Q: The target is the bacterial large ribosomal subunit protein uL30: MSEERRQDPVRKIRVQYYRSAIGRSKHQKRIIRSMGFTKLNQIIEQPDTPAIRGAIAKVPHLLRIVE

The starting binder is a nanobody: QVQLVESGGGMVQPGGSLRLSCAASGFNFNHGQMSWVRRAPGKGPEWVSTILLDIDLISYADSVKGRFTISRDNAKNTLYLQMNSLKPEDTALYYCARFAFSPNGSLDYHWGQGTQVTVSS

Modelled complex:
Amino acid sequence: MSEERRQDPVRKIRVQYYRSAIGRSKHQKRIIRSMGFTKLNQIIEQPDTPAIRGAIAKVPHLLRIVE
Amino acid sequence: QVQLVESGGGMVQPGGSLRLSCAASGFNFNHGQMSWVRRAPGKGPEWVSTILLDIDLISYADSVKGRFTISRDNAKNTLYLQMNSLKPEDTALYYCARFAFSPNGSLDYHWGQGTQVTVSS
């Protein structure tokens, strides 16, 4: 019952914040924050949704999908 | 500490509309990710819609695109799902969810208890 509400509704992708957003626009920094990154080189799982993929595509110079 | 309380469900006829609300507390509603997810009887969870709060980037599952609209009211810390042109296939327990920041980078969600939507003649 309650455990079923915690099941992951989408596939996961692993995303790395591999280059610093220091000196980048406010919009680029907000994208990084929206995905939960707080430290350079951090790898965070993200839901594989069109919004997440679109956000990564806006900042390919800062975020990358890793295996 | 994070609390999500869904409301607004009920019984409607096909073609009807409902507006779901998700009252949120325990986090900064100005940033992060929130989603609507549903569970139909006997099925696993199905993603419905996501908003990235920092940048208002929105997406929908193909099955609801054009019929459902996600929105928010930051003053009320409330997420909404406007559901129009409802079909029997939309019958489900609807949850709002917030992406949780795990220290090891694992994806996790905070879930509400859900609100039941039943679409039937």

How does it sit?

A: Structures and outcomes here are all computed, not measured. With each chain numbered sequentially, the binder's CDR2 lies against target helices around Arg33 and Ala51. CDR3 pairs with the target strand at Glu45, and the framework covers target Pro9.

Q: The first trial is Ser59Gly + Tyr109Leu. Binder Ser59 touches target Pro50 and hydrogen-bonds to Ala51's backbone; binder Tyr109 rests on target Pro9.

A: Predicted affinity is lower. Both new residues only graze the target, so either loss of contact could be responsible.

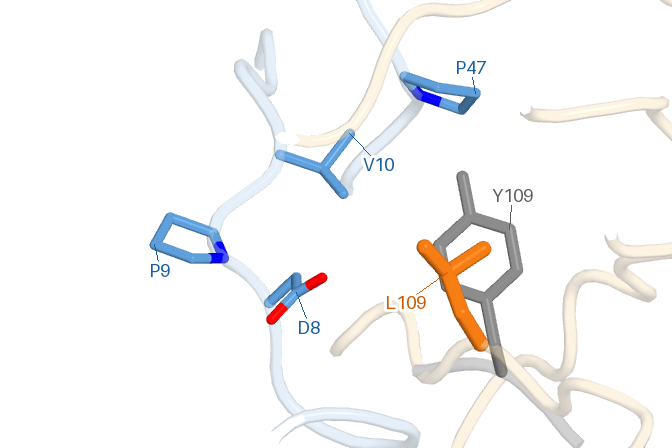
Tyr109Leu, with the old side chain gray, the new one orange, and target Asp8, Pro9, Val10 and Pro47 blue. Here and below, any dashes link polar atoms that lie close in one sampled model; a bond that most other predictions lack is treated as absent in the text.

Q: What about Leu52Thr + Gly105His? The leucine meets target Ala51 and Ile52, and the glycine bonds backbone to backbone with target Glu45.

A: It comes out far behind in the prediction, with no reliable placement. Lost hydrophobic packing or a crowded strand pairing might be the cause.

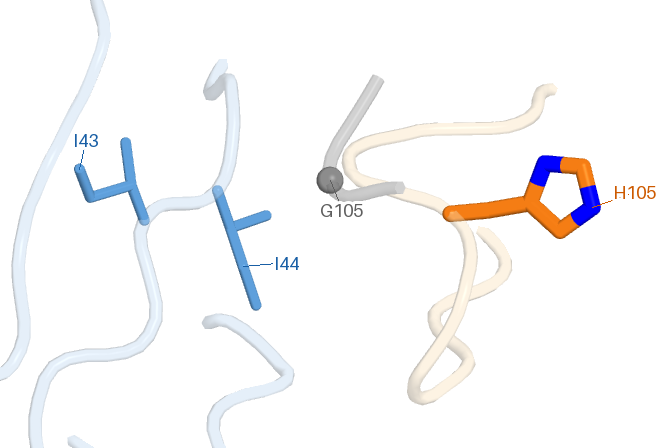
Gly105His, overlaid on the earlier pose, beside target Ile43 and Ile44.

Q: And Phe99Tyr, where the ring lies against target Pro47?

A: Predicted affinity is higher, making this the incumbent, the design that further replacements build on. The ring keeps its packing and gains a hydrogen bond to target Glu45's backbone, probably through the added hydroxyl.

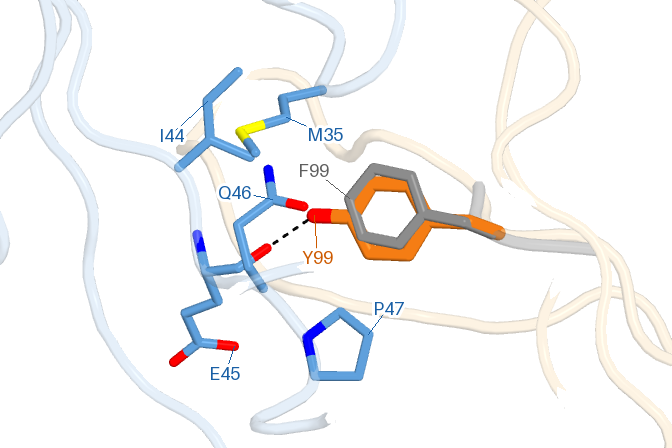
Phe99Tyr among target Met35 and Ile44 through Pro47.

Q: Ile55Trp changes a CDR2 residue touching target His27, Arg30 and Ile31. What happens?

A: The prediction puts it behind the incumbent. Tryptophan only brushes target His27 and Arg30, and binder Asp54 loses its salt bridge to target Arg33, suggesting that the bulky ring displaces the loop.

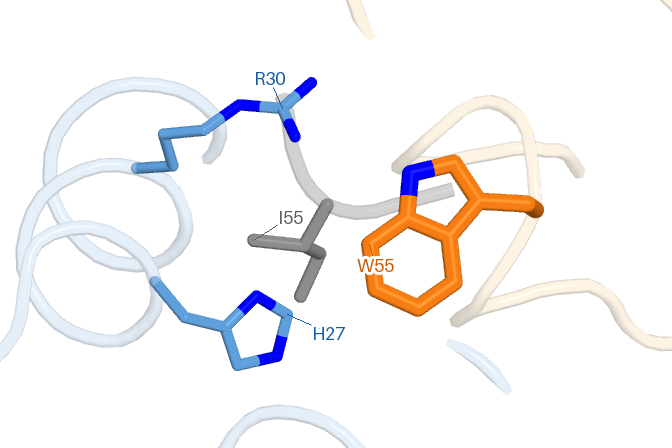
Ile55Trp near target His27 and Arg30, with the old binder overlaid on the new pose.

Q: What of Asp54Leu? Besides that salt bridge, the aspartate contacts target Arg30 and Ser34.

A: Predicted affinity is much lower. Leucine reaches the same residues, but the salt bridge and a backbone hydrogen bond to target Arg30 disappear, and binder Ile55 loses packing. In this setting, the hold on the helix seems to loosen.

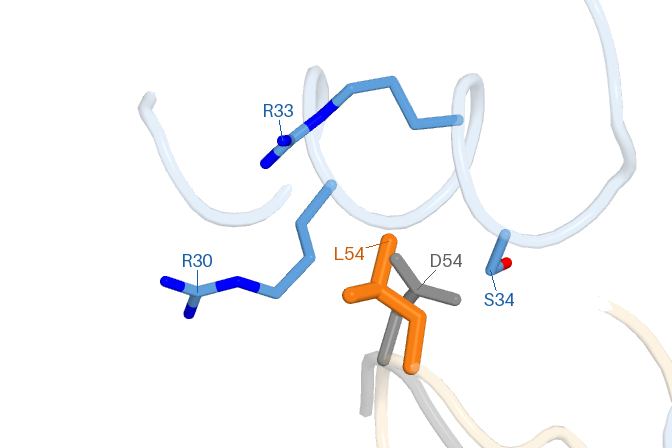
Asp54Leu against target Arg30, Arg33 and Ser34.

Q: And Asp54Leu + Phe101Val? The CDR3 phenylalanine touches target Met35, Gly36 and Ile44.

A: This also falls far behind in the prediction. Valine retains only target Ile44, and the salt bridge is again missing. Asp54Leu already does badly alone, so valine's share is unclear.

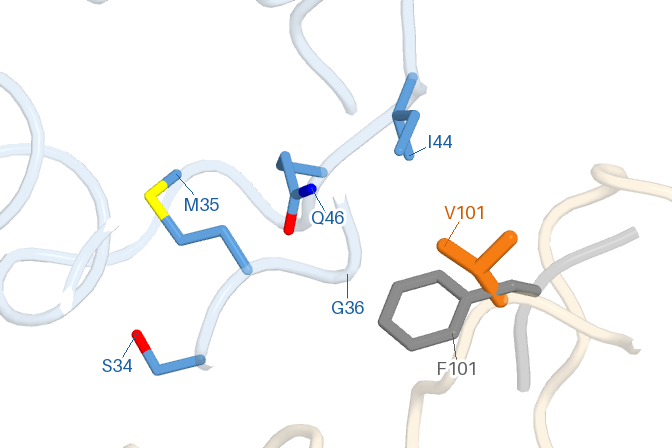
Phe101Val with target Met35, Gly36 and Ile44.

Q: How does Ser59Tyr + Tyr109His fare, at the positions facing target Ala51 and Pro9?

A: It has much lower predicted affinity. The new tyrosine touches target Ala51 without serine's hydrogen bond, and histidine meets target Asp8 instead of Pro9. Either change may contribute.

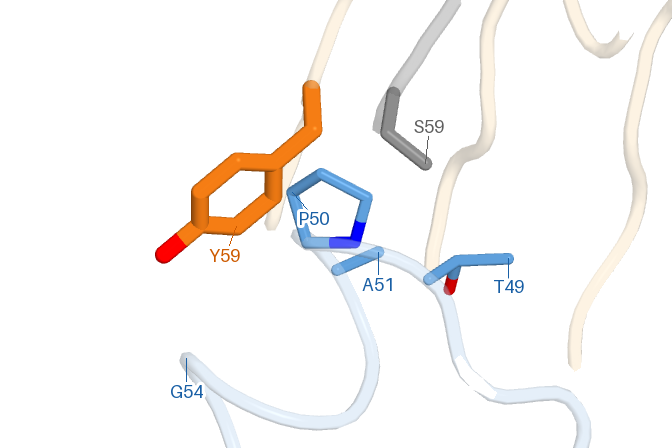
Ser59Tyr beside target Thr49, Pro50, Ala51 and Gly54.

Q: Next is Gln33Met + Ser106Lys. The CDR1 glutamine hydrogen-bonds to target Gln46 and Ser34's backbone, while the serine hardly reaches target Glu45.

A: The pair comes out behind in the prediction. Methionine lies against target Pro47 and Ile52, and lysine adds little contact. The lost glutamine bonds are a plausible cause, though not an isolated one.

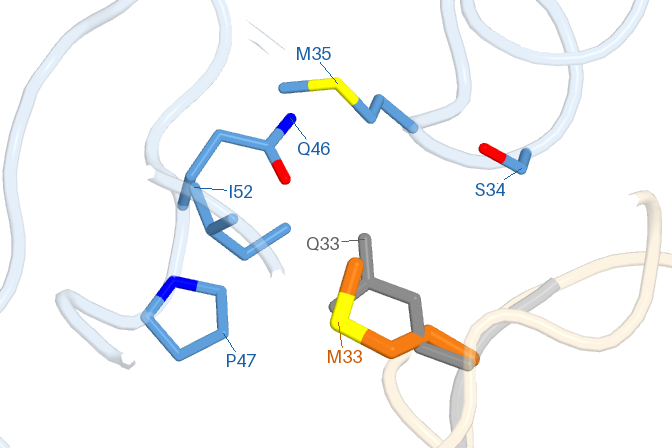
Gln33Met among target Ser34, Gln46, Pro47 and Ile52.

Q: What about Asp54Leu + Leu107Gly? The aspartate pairs with target Arg33, and the CDR3 leucine lies across target Lys12, Glu45 and Pro47.

A: Predicted affinity is higher, and both replacements join the incumbent. Binder Gly107 makes a backbone hydrogen bond to target Lys12, and binder Leu54 keeps one to target Arg30. Since Asp54Leu alone does badly, glycine makes the difference here, perhaps by letting CDR3 settle closer.

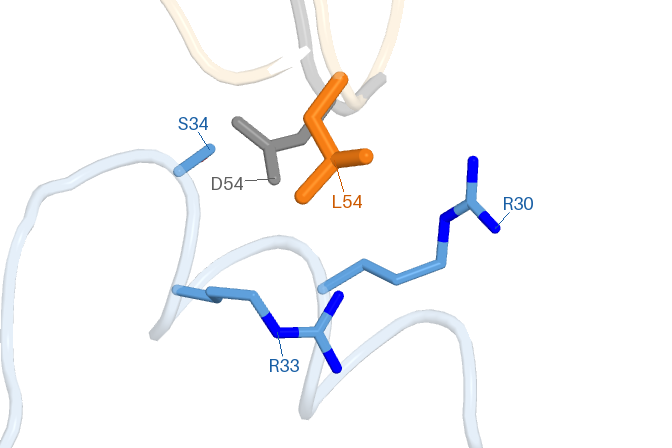
Asp54Leu facing target Arg30, Arg33 and Ser34.

Q: And Ser59Glu + Gly105Leu + Tyr109Met? Serine and glycine bond to target Ala51 and Glu45 respectively; tyrosine now touches target Pro9 and Pro47.

A: The prediction leaves it far behind, without a dependable pose. Larger side chains may disrupt those backbone contacts, but the effects cannot be separated.

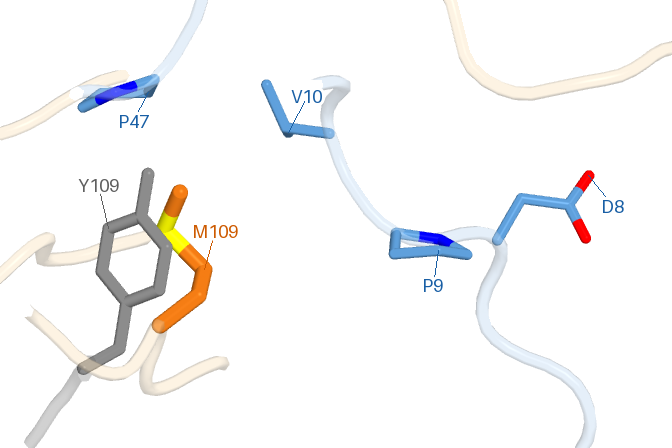
Tyr109Met with target Asp8, Pro9, Val10 and Pro47.

Q: Ser59Gly + Gly107Ile alters the residues bonding to target Ala51 and Lys12. The result?

A: Predicted affinity is far lower. Isoleucine contacts target Lys12, Glu45 and Gln46, but the serine's hydrogen bond is gone, as is the one from binder Tyr99 to target Glu45. Added packing apparently cannot compensate.

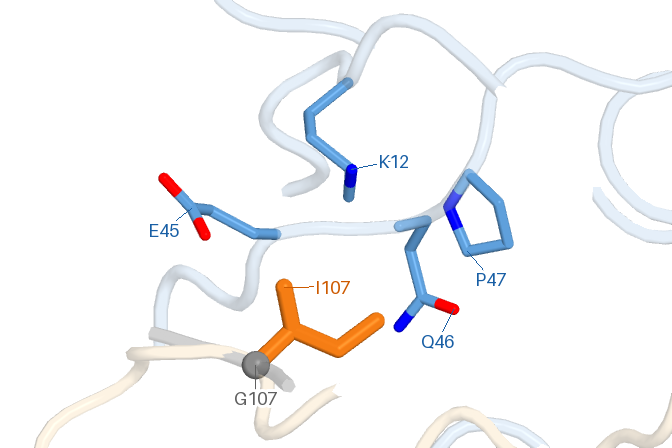
Gly107Ile beside target Lys12, Glu45, Gln46 and Pro47.

Q: What does Leu54Tyr do, where leucine rests on target Arg30, Arg33 and Ser34?

A: Predicted affinity is about unchanged, so the incumbent stays. Tyrosine covers the same residues, suggesting room for a larger side chain.

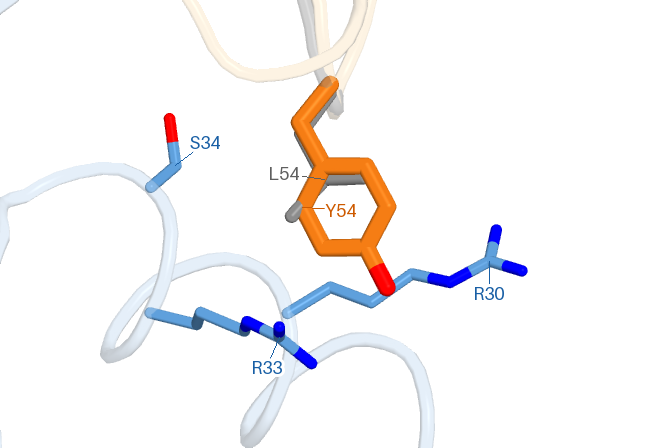
Leu54Tyr against target Arg30, Arg33 and Ser34.

Q: And Ser59Trp + Tyr99Asp? The serine bonds to target Ala51; the tyrosine spans target Lys12 and Glu45 through Pro47.

A: It lands far behind in the prediction, and its placement is uncertain. Tryptophan may not fit, while aspartate removes a ring and could repel target Glu45.

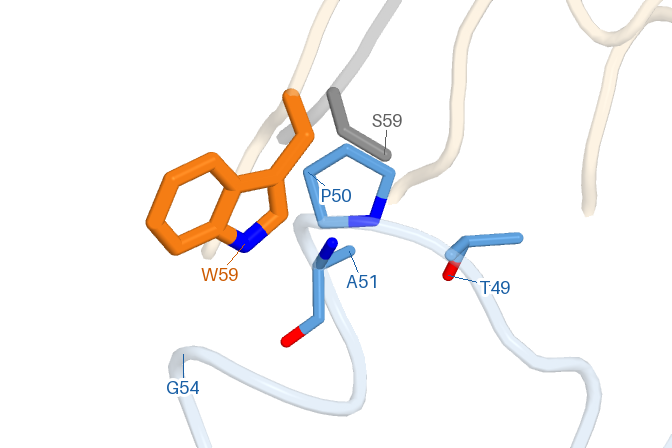
Ser59Trp with target Thr49, Pro50, Ala51 and Gly54.

Q: How about Ser59Asp + Phe101Leu + Tyr109Arg? These residues sit on the target patches around Ala51, Ile44 and Pro9, respectively.

A: Predicted affinity is much lower. No trustworthy pose emerges, so contacts cannot explain the drop.

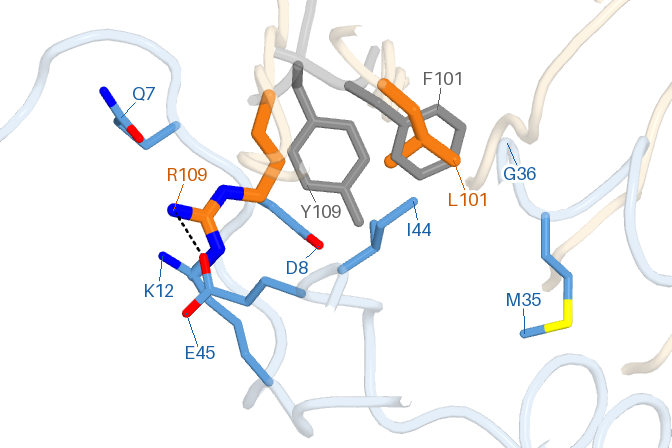
Phe101Leu + Tyr109Arg with target residues including Asp8, Lys12, Met35 and Ile44.

Q: Then Leu57Arg + Phe101Ile + Ser106Arg? Leucine touches target Ala51, Ala55 and Lys58, phenylalanine covers the target's Ile44 patch, and serine skims target Glu45.

A: This comes out ahead in the prediction and becomes the incumbent. Binder Arg57 adds contact with target Gly54, despite the like charge of nearby Lys58. Isoleucine keeps only target Ile44. Binder Arg106 lies against target Glu45, where opposite charges may help, but no replacement can be credited alone.

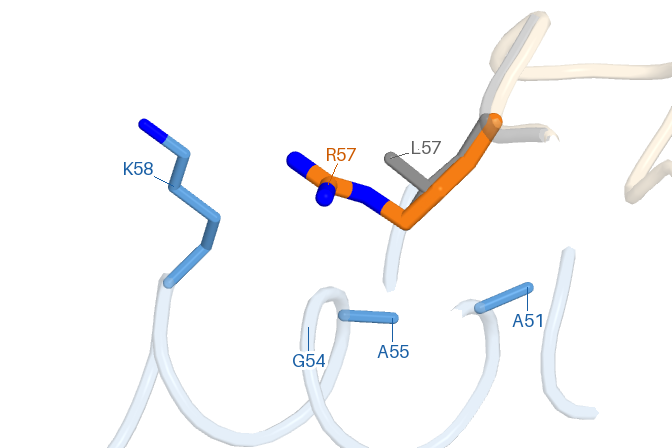
Leu57Arg along target Ala51, Gly54, Ala55 and Lys58.

Q: What of Asn104Ser, where asparagine scarcely reaches target Ile43?

A: The prediction is roughly level, and the incumbent stands. Serine is equally peripheral, which probably explains why.

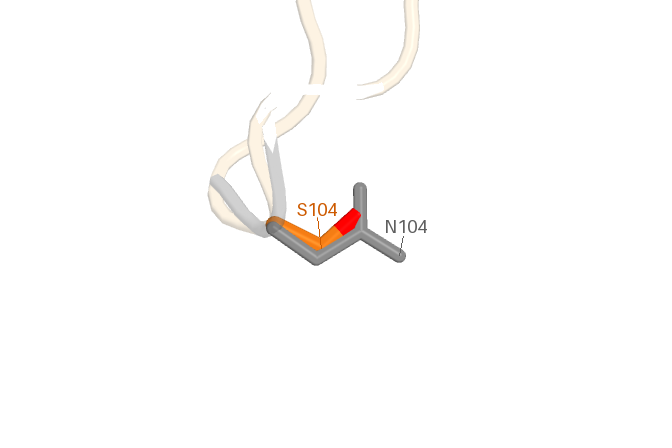
Asn104Ser, with no target residue near enough to draw.

Q: And Leu54Ser + Ile55His + Gly107Trp? The first two sit on the target helix around Arg30, while glycine's backbone bonds to target Lys12 and Glu45.

A: Predicted affinity is far lower. Serine and histidine make no stable contact, tryptophan lands on target Gly36 and Ile44, and binder Gly105 loses its strand pairing. Both loops appear disturbed.

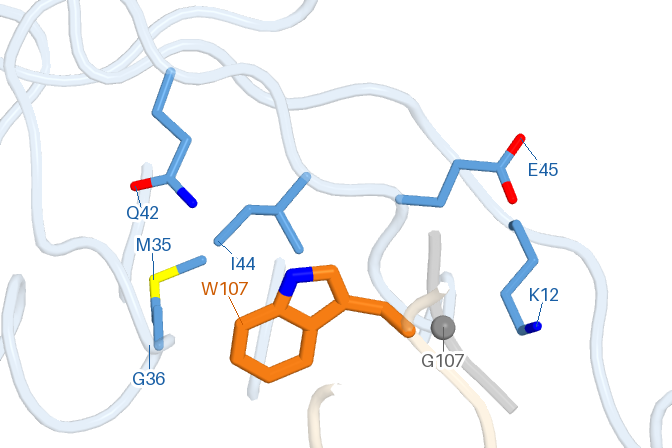
Gly107Trp with target Lys12, Gly36, Ile44 and Glu45.

Q: Which design is best overall?

A: The one carrying Asp54Leu + Leu57Arg + Phe99Tyr + Phe101Ile + Ser106Arg + Leu107Gly, whose predicted affinity is far higher than the start's: QVQLVESGGGMVQPGGSLRLSCAASGFNFNHGQMSWVRRAPGKGPEWVSTILLLIDRISYADSVKGRFTISRDNAKNTLYLQMNSLKPEDTALYYCARYAISPNGRGDYHWGQGTQVTVSS

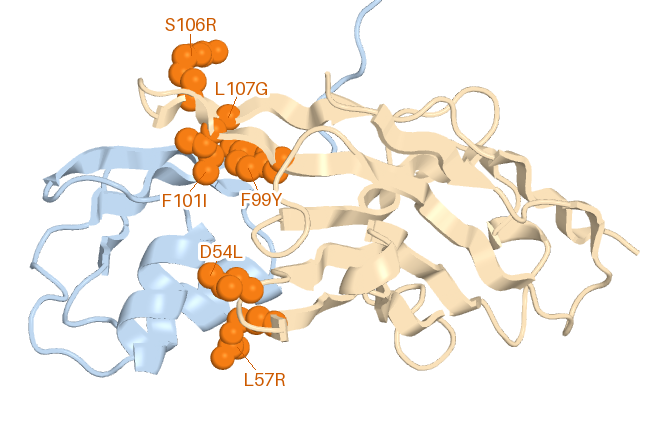
The final complex, with the target pale blue, the binder pale orange and side chains differing from the start as orange spheres.

Q: So what does this target want from a binder?

A: The predictions favor a CDR3 that hydrogen-bonds along the target's Glu45 strand, using Tyr99 for its ring and hydroxyl and glycines at 105 and 107 for their backbones. On the target helices, they favor binder Ile55 over tryptophan, and small, polar Ser59. Binder position 54 accepts leucine or tyrosine alongside Gly107, but trading its aspartate for leucine is costly alongside Leu107. Arginines at binder 57 and 106 are favored as a set with Ile101.

Binder Gln33 supplies a polar partner for target Gln46, while binder Tyr109 and framework Val37, Pro45 and Trp111 give target Pro9 a hydrophobic cover. The predictions argue against replacing binder Ser59, Gly105 or Tyr109, or putting bulk back at 107, although those warnings all rest on combined replacements.